# A nanobody against a helix and strand of an ABM domain-containing protein

The nanobody covered a patch of an ABM domain-containing protein where a short helical stretch runs into a beta strand. Leucines and a proline make that junction hydrophobic, while the strand carries alternating charged side chains and a neighboring loop adds a lysine.

Target sequence: MTIAGVSPGSGSQARSEQSNGGLPMKHYAMSTRTISDAINTSGLLVVAQWEAKEGEADKVAAILDSFLPEAQKDPGTKLFLIGRGKDNPAQFLFYELFQDEAAFKAHAESAYFKTYIAEQALPLLAKRERTQYTLL

Starting nanobody (VHH): QVQLQESGGGLVQAGGSLRLSCAASGITVRSSILAWYRQTPGKQRERIAIIYLSGRIEYVDSVKGRFTISRDDAKNTMYLQMNSLIPEDTAVYYCNLIRDTGDTLRDFWGRGTQVTVSS

Modelled complex:
Amino acid sequence: MTIAGVSPGSGSQARSEQSNGGLPMKHYAMSTRTISDAINTSGLLVVAQWEAKEGEADKVAAILDSFLPEAQKDPGTKLFLIGRGKDNPAQFLFYELFQDEAAFKAHAESAYFKTYIAEQALPLLAKRERTQYTLL
Amino acid sequence: QVQLQESGGGLVQAGGSLRLSCAASGITVRSSILAWYRQTPGKQRERIAIIYLSGRIEYVDSVKGRFTISRDDAKNTMYLQMNSLIPEDTAVYYCNLIRDTGDTLRDFWGRGTQVTVSS
Repeated sequence: MTIAGVSPGSGSQARSEQSNGGLPMKHYAMSTRTISDAINTSGLLVVAQWEAKEGEADKVAAILDSFLPEAQKDPGTKLFLIGRGKDNPAQFLFYELFQDEAAFKAHAESAYFKTYIAEQALPLLAKRERTQYTLL
Repeated sequence: QVQLQESGGGLVQAGGSLRLSCAASGITVRSSILAWYRQTPGKQRERIAIIYLSGRIEYVDSVKGRFTISRDDAKNTMYLQMNSLIPEDTAVYYCNLIRDTGDTLRDFWGRGTQVTVSS
């Protein structure tokens, strides 16, 4: 049984299965954004380093598990990675590539940022440093 | 330099009340995240009350309805009013202030004040 899927243009209100002549497939938030696409375009790079308060690292990680999909599907986000320190699990590295400064501002002012970062995560941190870079 | 100094701890009988104060110098309580933690020996510090940047207040279930966090911006002081105390509230209580400038976040701690609730 063959199912021909027609994808309307992408939009925030509707999700459709992309058709490559196949059946509906599971799509992750980054299925249309490859690392190659993100690297090959200009943008604003934001790097942040967090250190969780003693005893709070697992809680921070759990919050970030909920936050990450929201940040990755934000239309102004080209790439959004979070790593947890291999030797010090209280440390977290954020590697965030946005289309431009306006996209970064929209991310920082978003409802998901307010909920997960501003209200839940920041009170659990001992320190954070965030720095912006232009891509070369 | 930033200093936070707790006061108001001590020995109290079950059912009693205490008010803890945390006076800040070198930093303002206004526009900061403010919290109270407590710690019993051998356990990690636990956050029991918080005022978020938005002004929203939250408590852990074990203290809801009995404890009240507040601040007085004019005195640059935060408070924890503790009512209906029970022996399980015995701990060292710490105030915590988080200053976030957008790019840099630092937390600050007081030295702690002992609260002992006798049955």

All structures and binding outcomes here were predicted computationally, and none was measured in an experiment. Residues are numbered sequentially along each chain, without an antibody numbering scheme.

In the starting model, the binder's CDR3 ran along the target strand from Ala126 to Arg130, while CDR1 and CDR2 lay over target Glu119 and Pro123. Target Lys53 met the base of CDR3 and the adjoining framework. A script chose the mutations, and each candidate was built on and compared with the best design so far, the incumbent.

## CDR3 along the target strand

The first candidate, L105Y, was heavily disfavored by the calculation. Binder Leu105 had nestled among target Leu122, Leu125, Lys127 and Arg128, with a main-chain hydrogen bond to Arg128. With tyrosine, no reliable binding arrangement emerged. A pocket lined by leucines and the aliphatic stems of basic residues may have had too little room for a rigid ring with a hydroxyl.

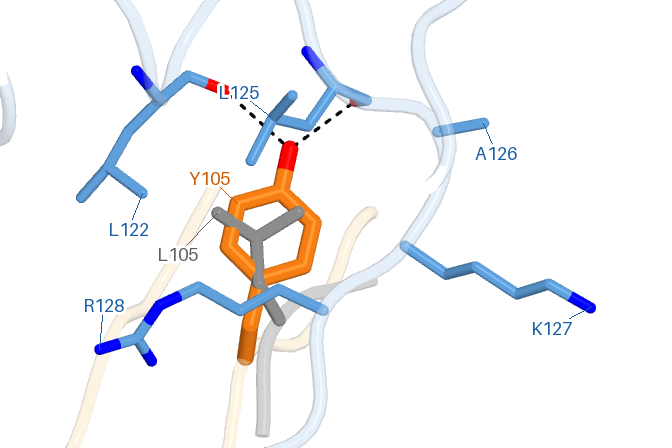
L105Y, with the old side chain in gray, the new one in orange, and target Leu122, Leu125, Ala126, Lys127 and Arg128 in blue. Here and below, any dashes link polar atoms that lie close in one sampled model; the text goes by what most predictions agree on, which may be fewer bonds.

I98L/L105W was expected to be a far weaker binder. Binder Ile98 had rested against target Pro123, beside the pocket that held binder Leu105, and the double mutant could not be placed with confidence. Tryptophan probably crowded that pocket, although its effect could not be separated from the altered branching at position 98.

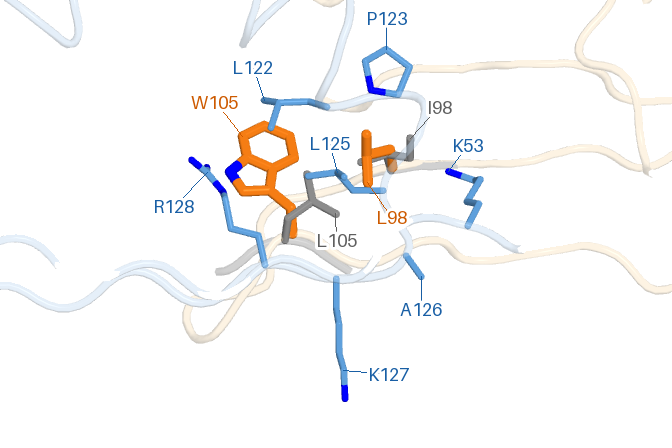
I98L/L105W laid onto the earlier design's pose, near target Lys53, Leu122, Pro123, Leu125 and Arg128.

R106F left the modelled interface about as good as before, and the starting design remained the incumbent. Binder Arg106 had lain against target Lys127 and formed a salt bridge with Glu129, whereas phenylalanine found no lasting partner. Binder Asp107 also stopped packing against target Lys53. These contacts apparently contributed little on balance, as is common for charged side chains exposed to water.

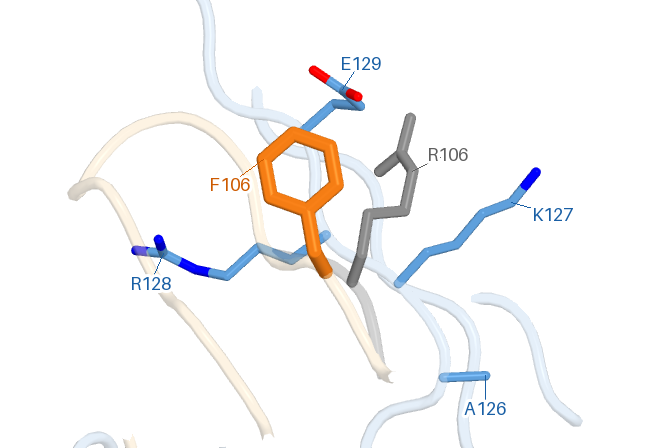
R106F beside target Ala126, Lys127, Arg128 and Glu129.

With D107L, the modelled interface deteriorated sharply. Binder Asp107 had touched target Lys53 and Ala126, forming a salt bridge with the first and a backbone hydrogen bond with the second. The leucine variant had no dependable pose. A bulkier, nonpolar side chain may have been a poor neighbor for the lysine's charge and the polar strand edge.

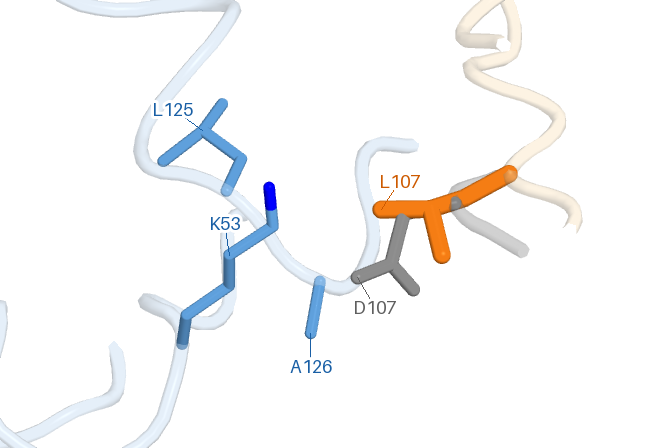
D107L beside target Lys53, Leu125 and Ala126.

The calculation favored I98V, which became the incumbent. Where binder Ile98 had packed against target Pro123, valine only grazed target Lys53, Leu122, Pro123 and Leu125. Lighter contact does not itself explain a gain. One possibility is that removing a carbon while keeping the beta branch let the surrounding residues settle more comfortably.

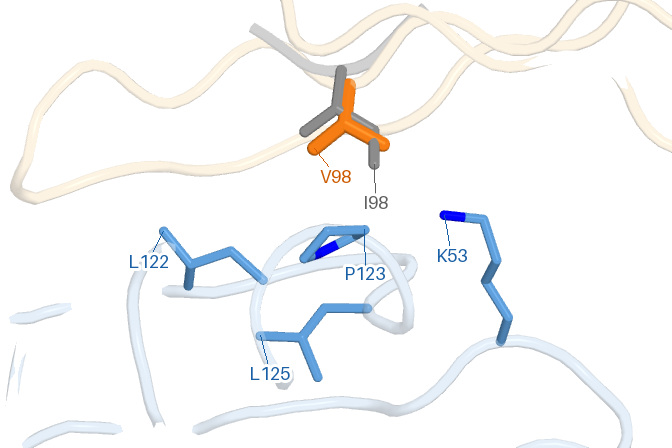
I98V among target Lys53, Leu122, Pro123 and Leu125.

## CDR2 and CDR3 around the helix-strand junction

Y52I/G102S, built on the Val98 design, was strongly disfavored. Binder Tyr52 in CDR2 had covered target Glu119 and Pro123, and the backbone of binder Gly102 had hydrogen bonded to target Arg128 and Arg130. The prediction no longer settled on a complex. Losing the flat ring, restricting a flexible glycine in CDR3, or both could have been responsible.

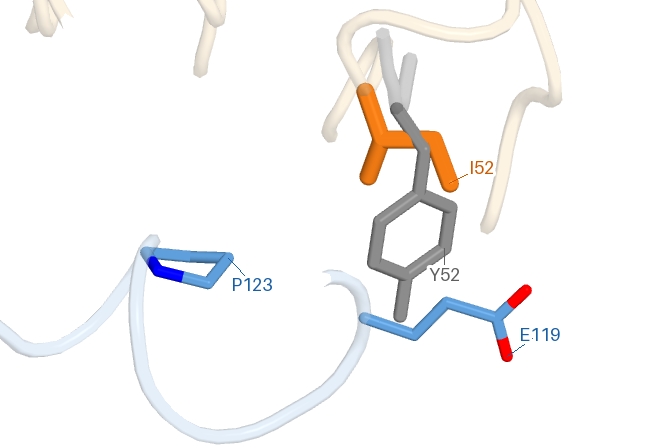
Y52I beside target Glu119 and Pro123.

The modelled interface deteriorated badly with S54N/D100E. Binder Ser54 had only brushed target Glu119, but binder Asp100 had sat against target Leu122 and formed a salt bridge with Arg128. No trustworthy pose remained. Glutamate keeps the charge but carries it farther out, which may have spoiled the pairing, though an effect of Asn54 could not be excluded.

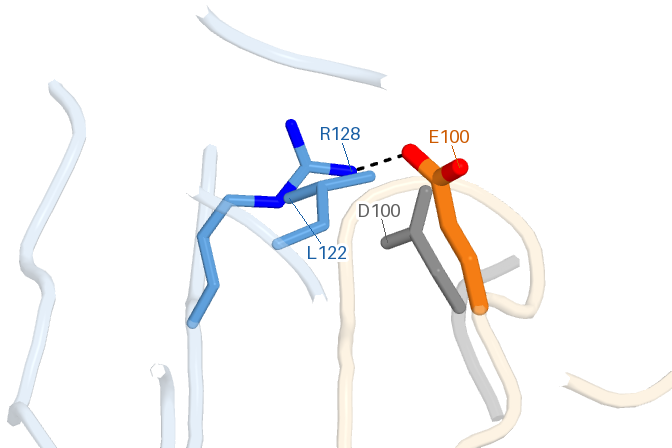
D100E beside target Leu122 and Arg128.

R106T was expected to bind much more weakly than the incumbent. In the Val98 design, binder Arg106 made only glancing contact with target Ala126, and threonine did the same. The contacts do not explain this result, particularly since phenylalanine had been tolerated here in the starting design.

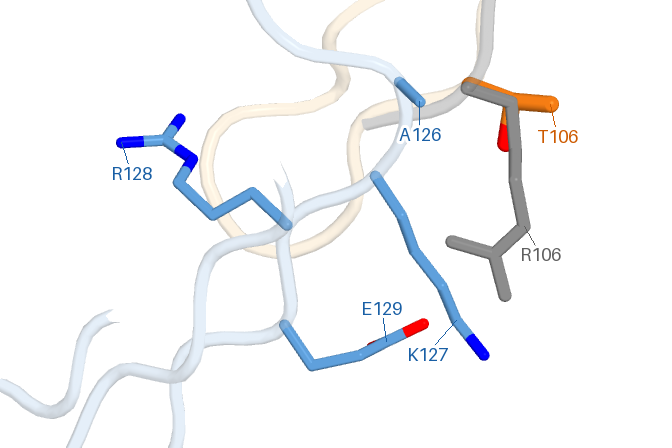
R106T along the target strand from Ala126 to Glu129.

The triple mutant I33R/S54W/L105F was disfavored by a wide margin. It replaced binder Ile33 in CDR1, which lay on target Pro123, along with the peripheral Ser54 and the pocket-filling Leu105, and its placement was uncertain. A charge against the proline and a ring in the leucine pocket were both plausible liabilities, but none of the three mutations was tested alone.

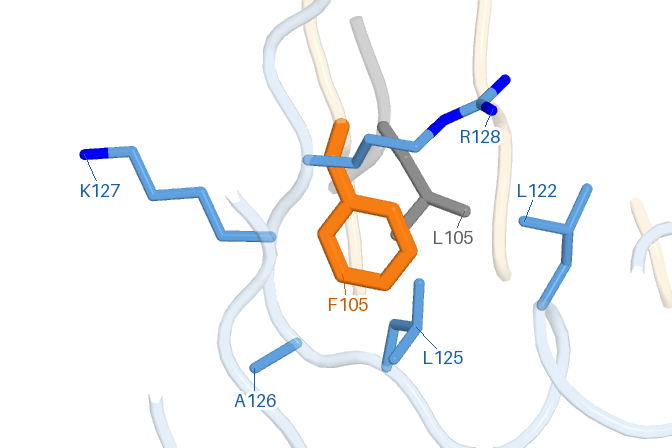
L105F laid onto the earlier design's pose, among target Leu122, Leu125, Lys127 and Arg128.

L105N also made the modelled interface deteriorate severely. The packing of binder Leu105 against target Leu122, Leu125, Lys127 and Arg128 gave way to a complex too uncertain to interpret. Asparagine branches much as leucine does but is smaller and polar, which suggested that the pocket needed hydrophobic character as well as a suitable shape.

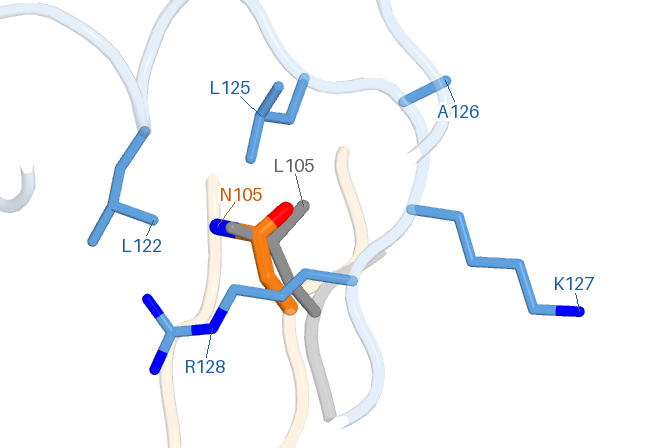
L105N among target Leu122, Leu125, Lys127 and Arg128.

## CDR3 between target Lys53 and Arg130

With D107S the modelled interface improved, and the mutation was carried forward alongside Val98. Binder Ser107 kept the backbone hydrogen bond and packing with target Ala126 while giving up the salt bridge and packing with Lys53. That salt bridge was therefore dispensable in the model, and the earlier leucine had more likely suffered from its bulk or hydrophobicity than from the missing charge.

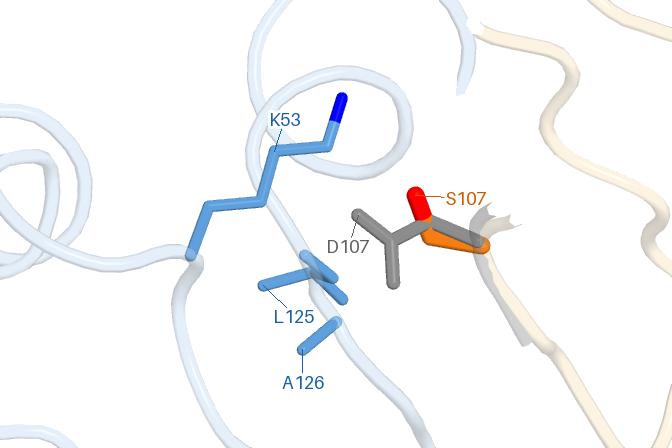
D107S beside target Lys53, Leu125 and Ala126.

R99Y/D103S was expected to be a stronger binder and took over as the incumbent. Neither arginine nor tyrosine at binder position 99 touched the target consistently. Binder Ser103 lost the aspartate's salt bridge to target Arg130 but retained the hydrogen bond between their backbones. The contacts offer no clear reason for the gain, and it could not be assigned to either mutation.

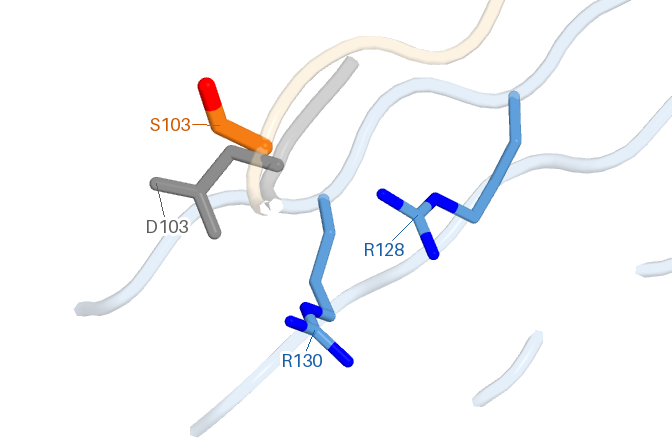
D103S beside target Arg128 and Arg130.

The calculation strongly disfavored V98I/D100N. Binder Val98 had been skimming target Lys53, Leu122 and Pro123, while binder Asp100 paired with target Arg128. The candidate did not dock convincingly. Isoleucine had supported a defined pose in the starting design, so neutralizing the aspartate was a reasonable suspect, but this candidate also reversed an earlier gain.

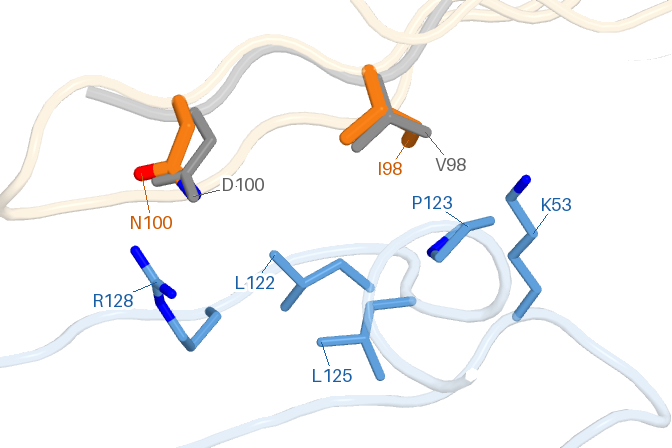
V98I/D100N laid onto the earlier design's pose, near target Lys53, Leu122, Pro123 and Arg128.

Much weaker binding was predicted for S103Y/T104E. Binder Ser103 had paired its backbone with target Arg130, and binder Thr104 had both packed against and hydrogen bonded to target Glu129. No credible pose was found afterward. Placing a glutamate next to another carboxylate could well have caused repulsion, although the large tyrosine may also have contributed.

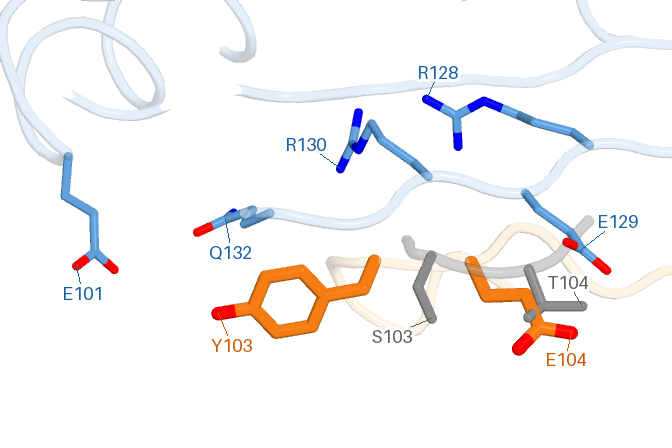
S103Y/T104E near target Glu101, Arg128, Glu129, Arg130 and Gln132.

## The target helix and its neighboring loop and strand

I33L was disfavored, though less severely. In the incumbent, binder Ile33 reached both Leu122 and Pro123 on the target helix. Leucine kept only the proline contact, and binder Tyr52 lost its own packing against that proline. Since the two side chains have the same size, the position of the branch seemed to matter for the local fit.

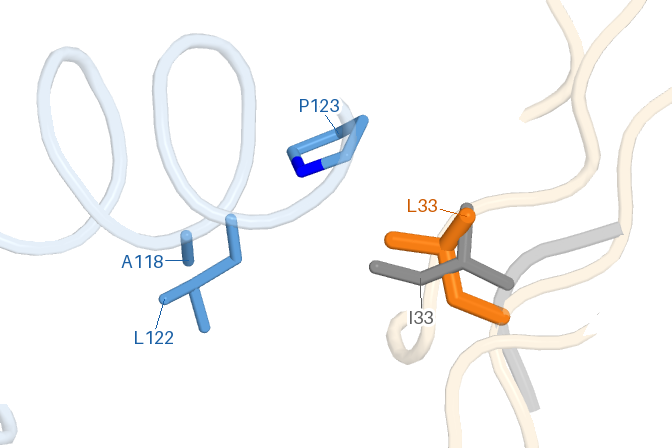
I33L beside target Ala118, Leu122 and Pro123.

With R56N/N96Y/S107Y, the modelled interface deteriorated greatly. Binder Arg56 had formed a salt bridge with target Glu119, binder Asn96 had hydrogen bonded to target Lys53, and binder Ser107 had paired with target Ala126. The new binding mode was unresolved. Two added rings may have crowded the base of CDR3, and the charge lost from CDR2 could also have mattered.

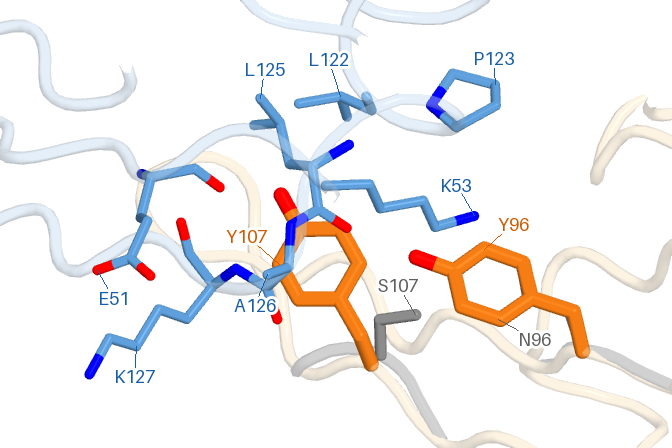
N96Y/S107Y laid onto the earlier design's pose, near target Glu51, Lys53, Pro123, Ala126 and Lys127.

S31G/T101N/S103N was favored by the calculation, and all three mutations were kept. Binder positions 31 in CDR1 and 101 in CDR3 had no persistent contact with the target before or after, and Asn103 preserved the backbone hydrogen bond to target Arg130. The contacts leave the gain unexplained. Glycine and asparagine often suit turns, so an effect on loop shape was possible.

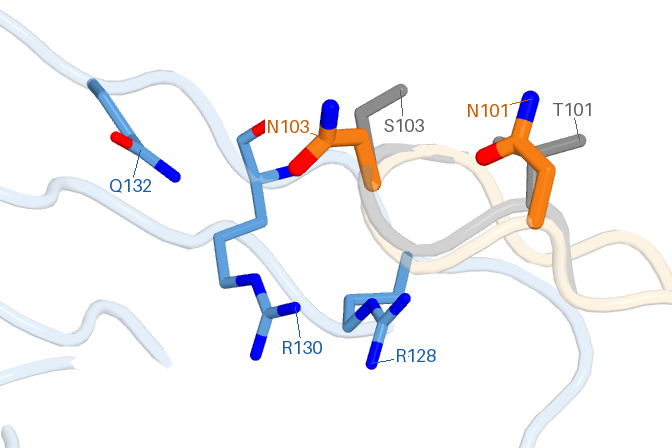
T101N/S103N near target Arg128, Arg130 and Gln132.

L105Q was expected to be a far weaker binder and was not kept. Binder Gln105 retained the backbone bond to target Arg128, packed against Leu122 and Arg128, and added a hydrogen bond to the backbone of Leu122. However, it lost the packing with target Leu125 and Lys127, and binder Ile33 no longer packed against target Leu122. The new hydrogen bond apparently could not repay the cost of putting an amide in place of well-fitted hydrocarbon.

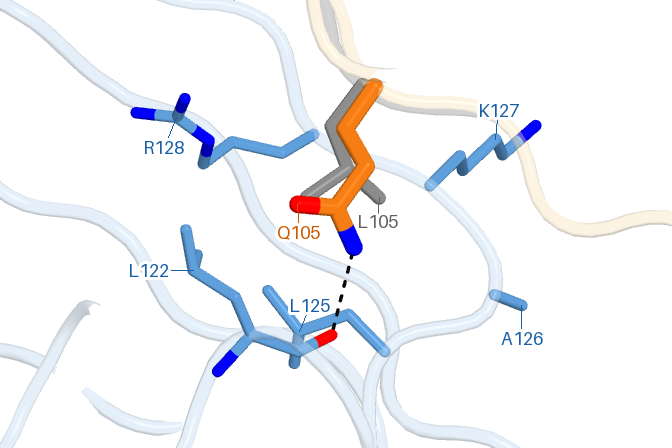
L105Q among target Leu122, Leu125, Lys127 and Arg128.

## The interface as a whole

The best design carried S31G/I98V/R99Y/T101N/D103N/D107S relative to the start. It was expected to be a much stronger binder than the starting nanobody, and its interface was predicted with confidence.

Final nanobody: QVQLQESGGGLVQAGGSLRLSCAASGITVRGSILAWYRQTPGKQRERIAIIYLSGRIEYVDSVKGRFTISRDDAKNTMYLQMNSLIPEDTAVYYCNLVYDNGNTLRSFWGRGTQVTVSS

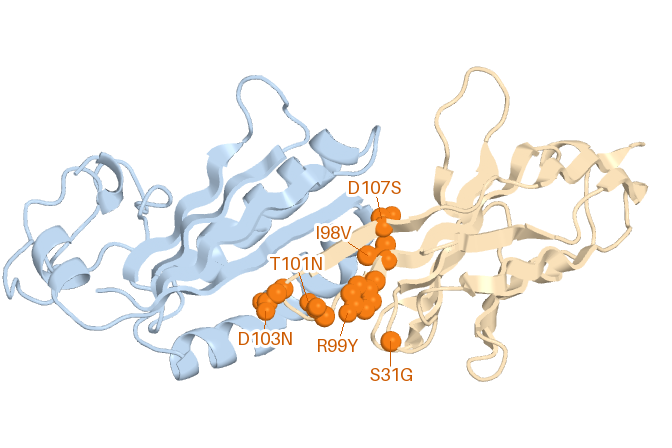
The final complex, with the target in pale blue, the binder in pale orange, and side chains that differ from the start as orange spheres.

The predictions favored a CDR3 whose backbone paired with target Ala126, Arg128 and Arg130, with binder Leu105 filling the pocket beside target Leu122 and Leu125. Along that strand, the best design kept binder Asp100 opposite target Arg128, Gly102 in the turn, and binder Thr104 and Arg106 against target Glu129. Binder Ile33, Ile50 and Tyr52 formed a hydrophobic cover over target Pro123, with binder Arg56 pairing with target Glu119. Target Lys53 was held by hydrogen bonds with binder Tyr37 and Asn96 and by packing with Trp109.

On the binder, the calculation preferred a compact valine at 98 and a small polar serine at 107, and it accepted serine or asparagine at 103. The backbone bonds at 103 and 107 survived every gain, while their salt bridges were expendable. It disfavored aromatic or polar replacements for Leu105, leucine at 33 or 107, and threonine at 106. Changes to binder Tyr52, Arg56, Asn96, Asp100, Gly102 and Thr104 appeared only in disfavored combinations, so the predictions support keeping those residues, with less certainty about each one individually.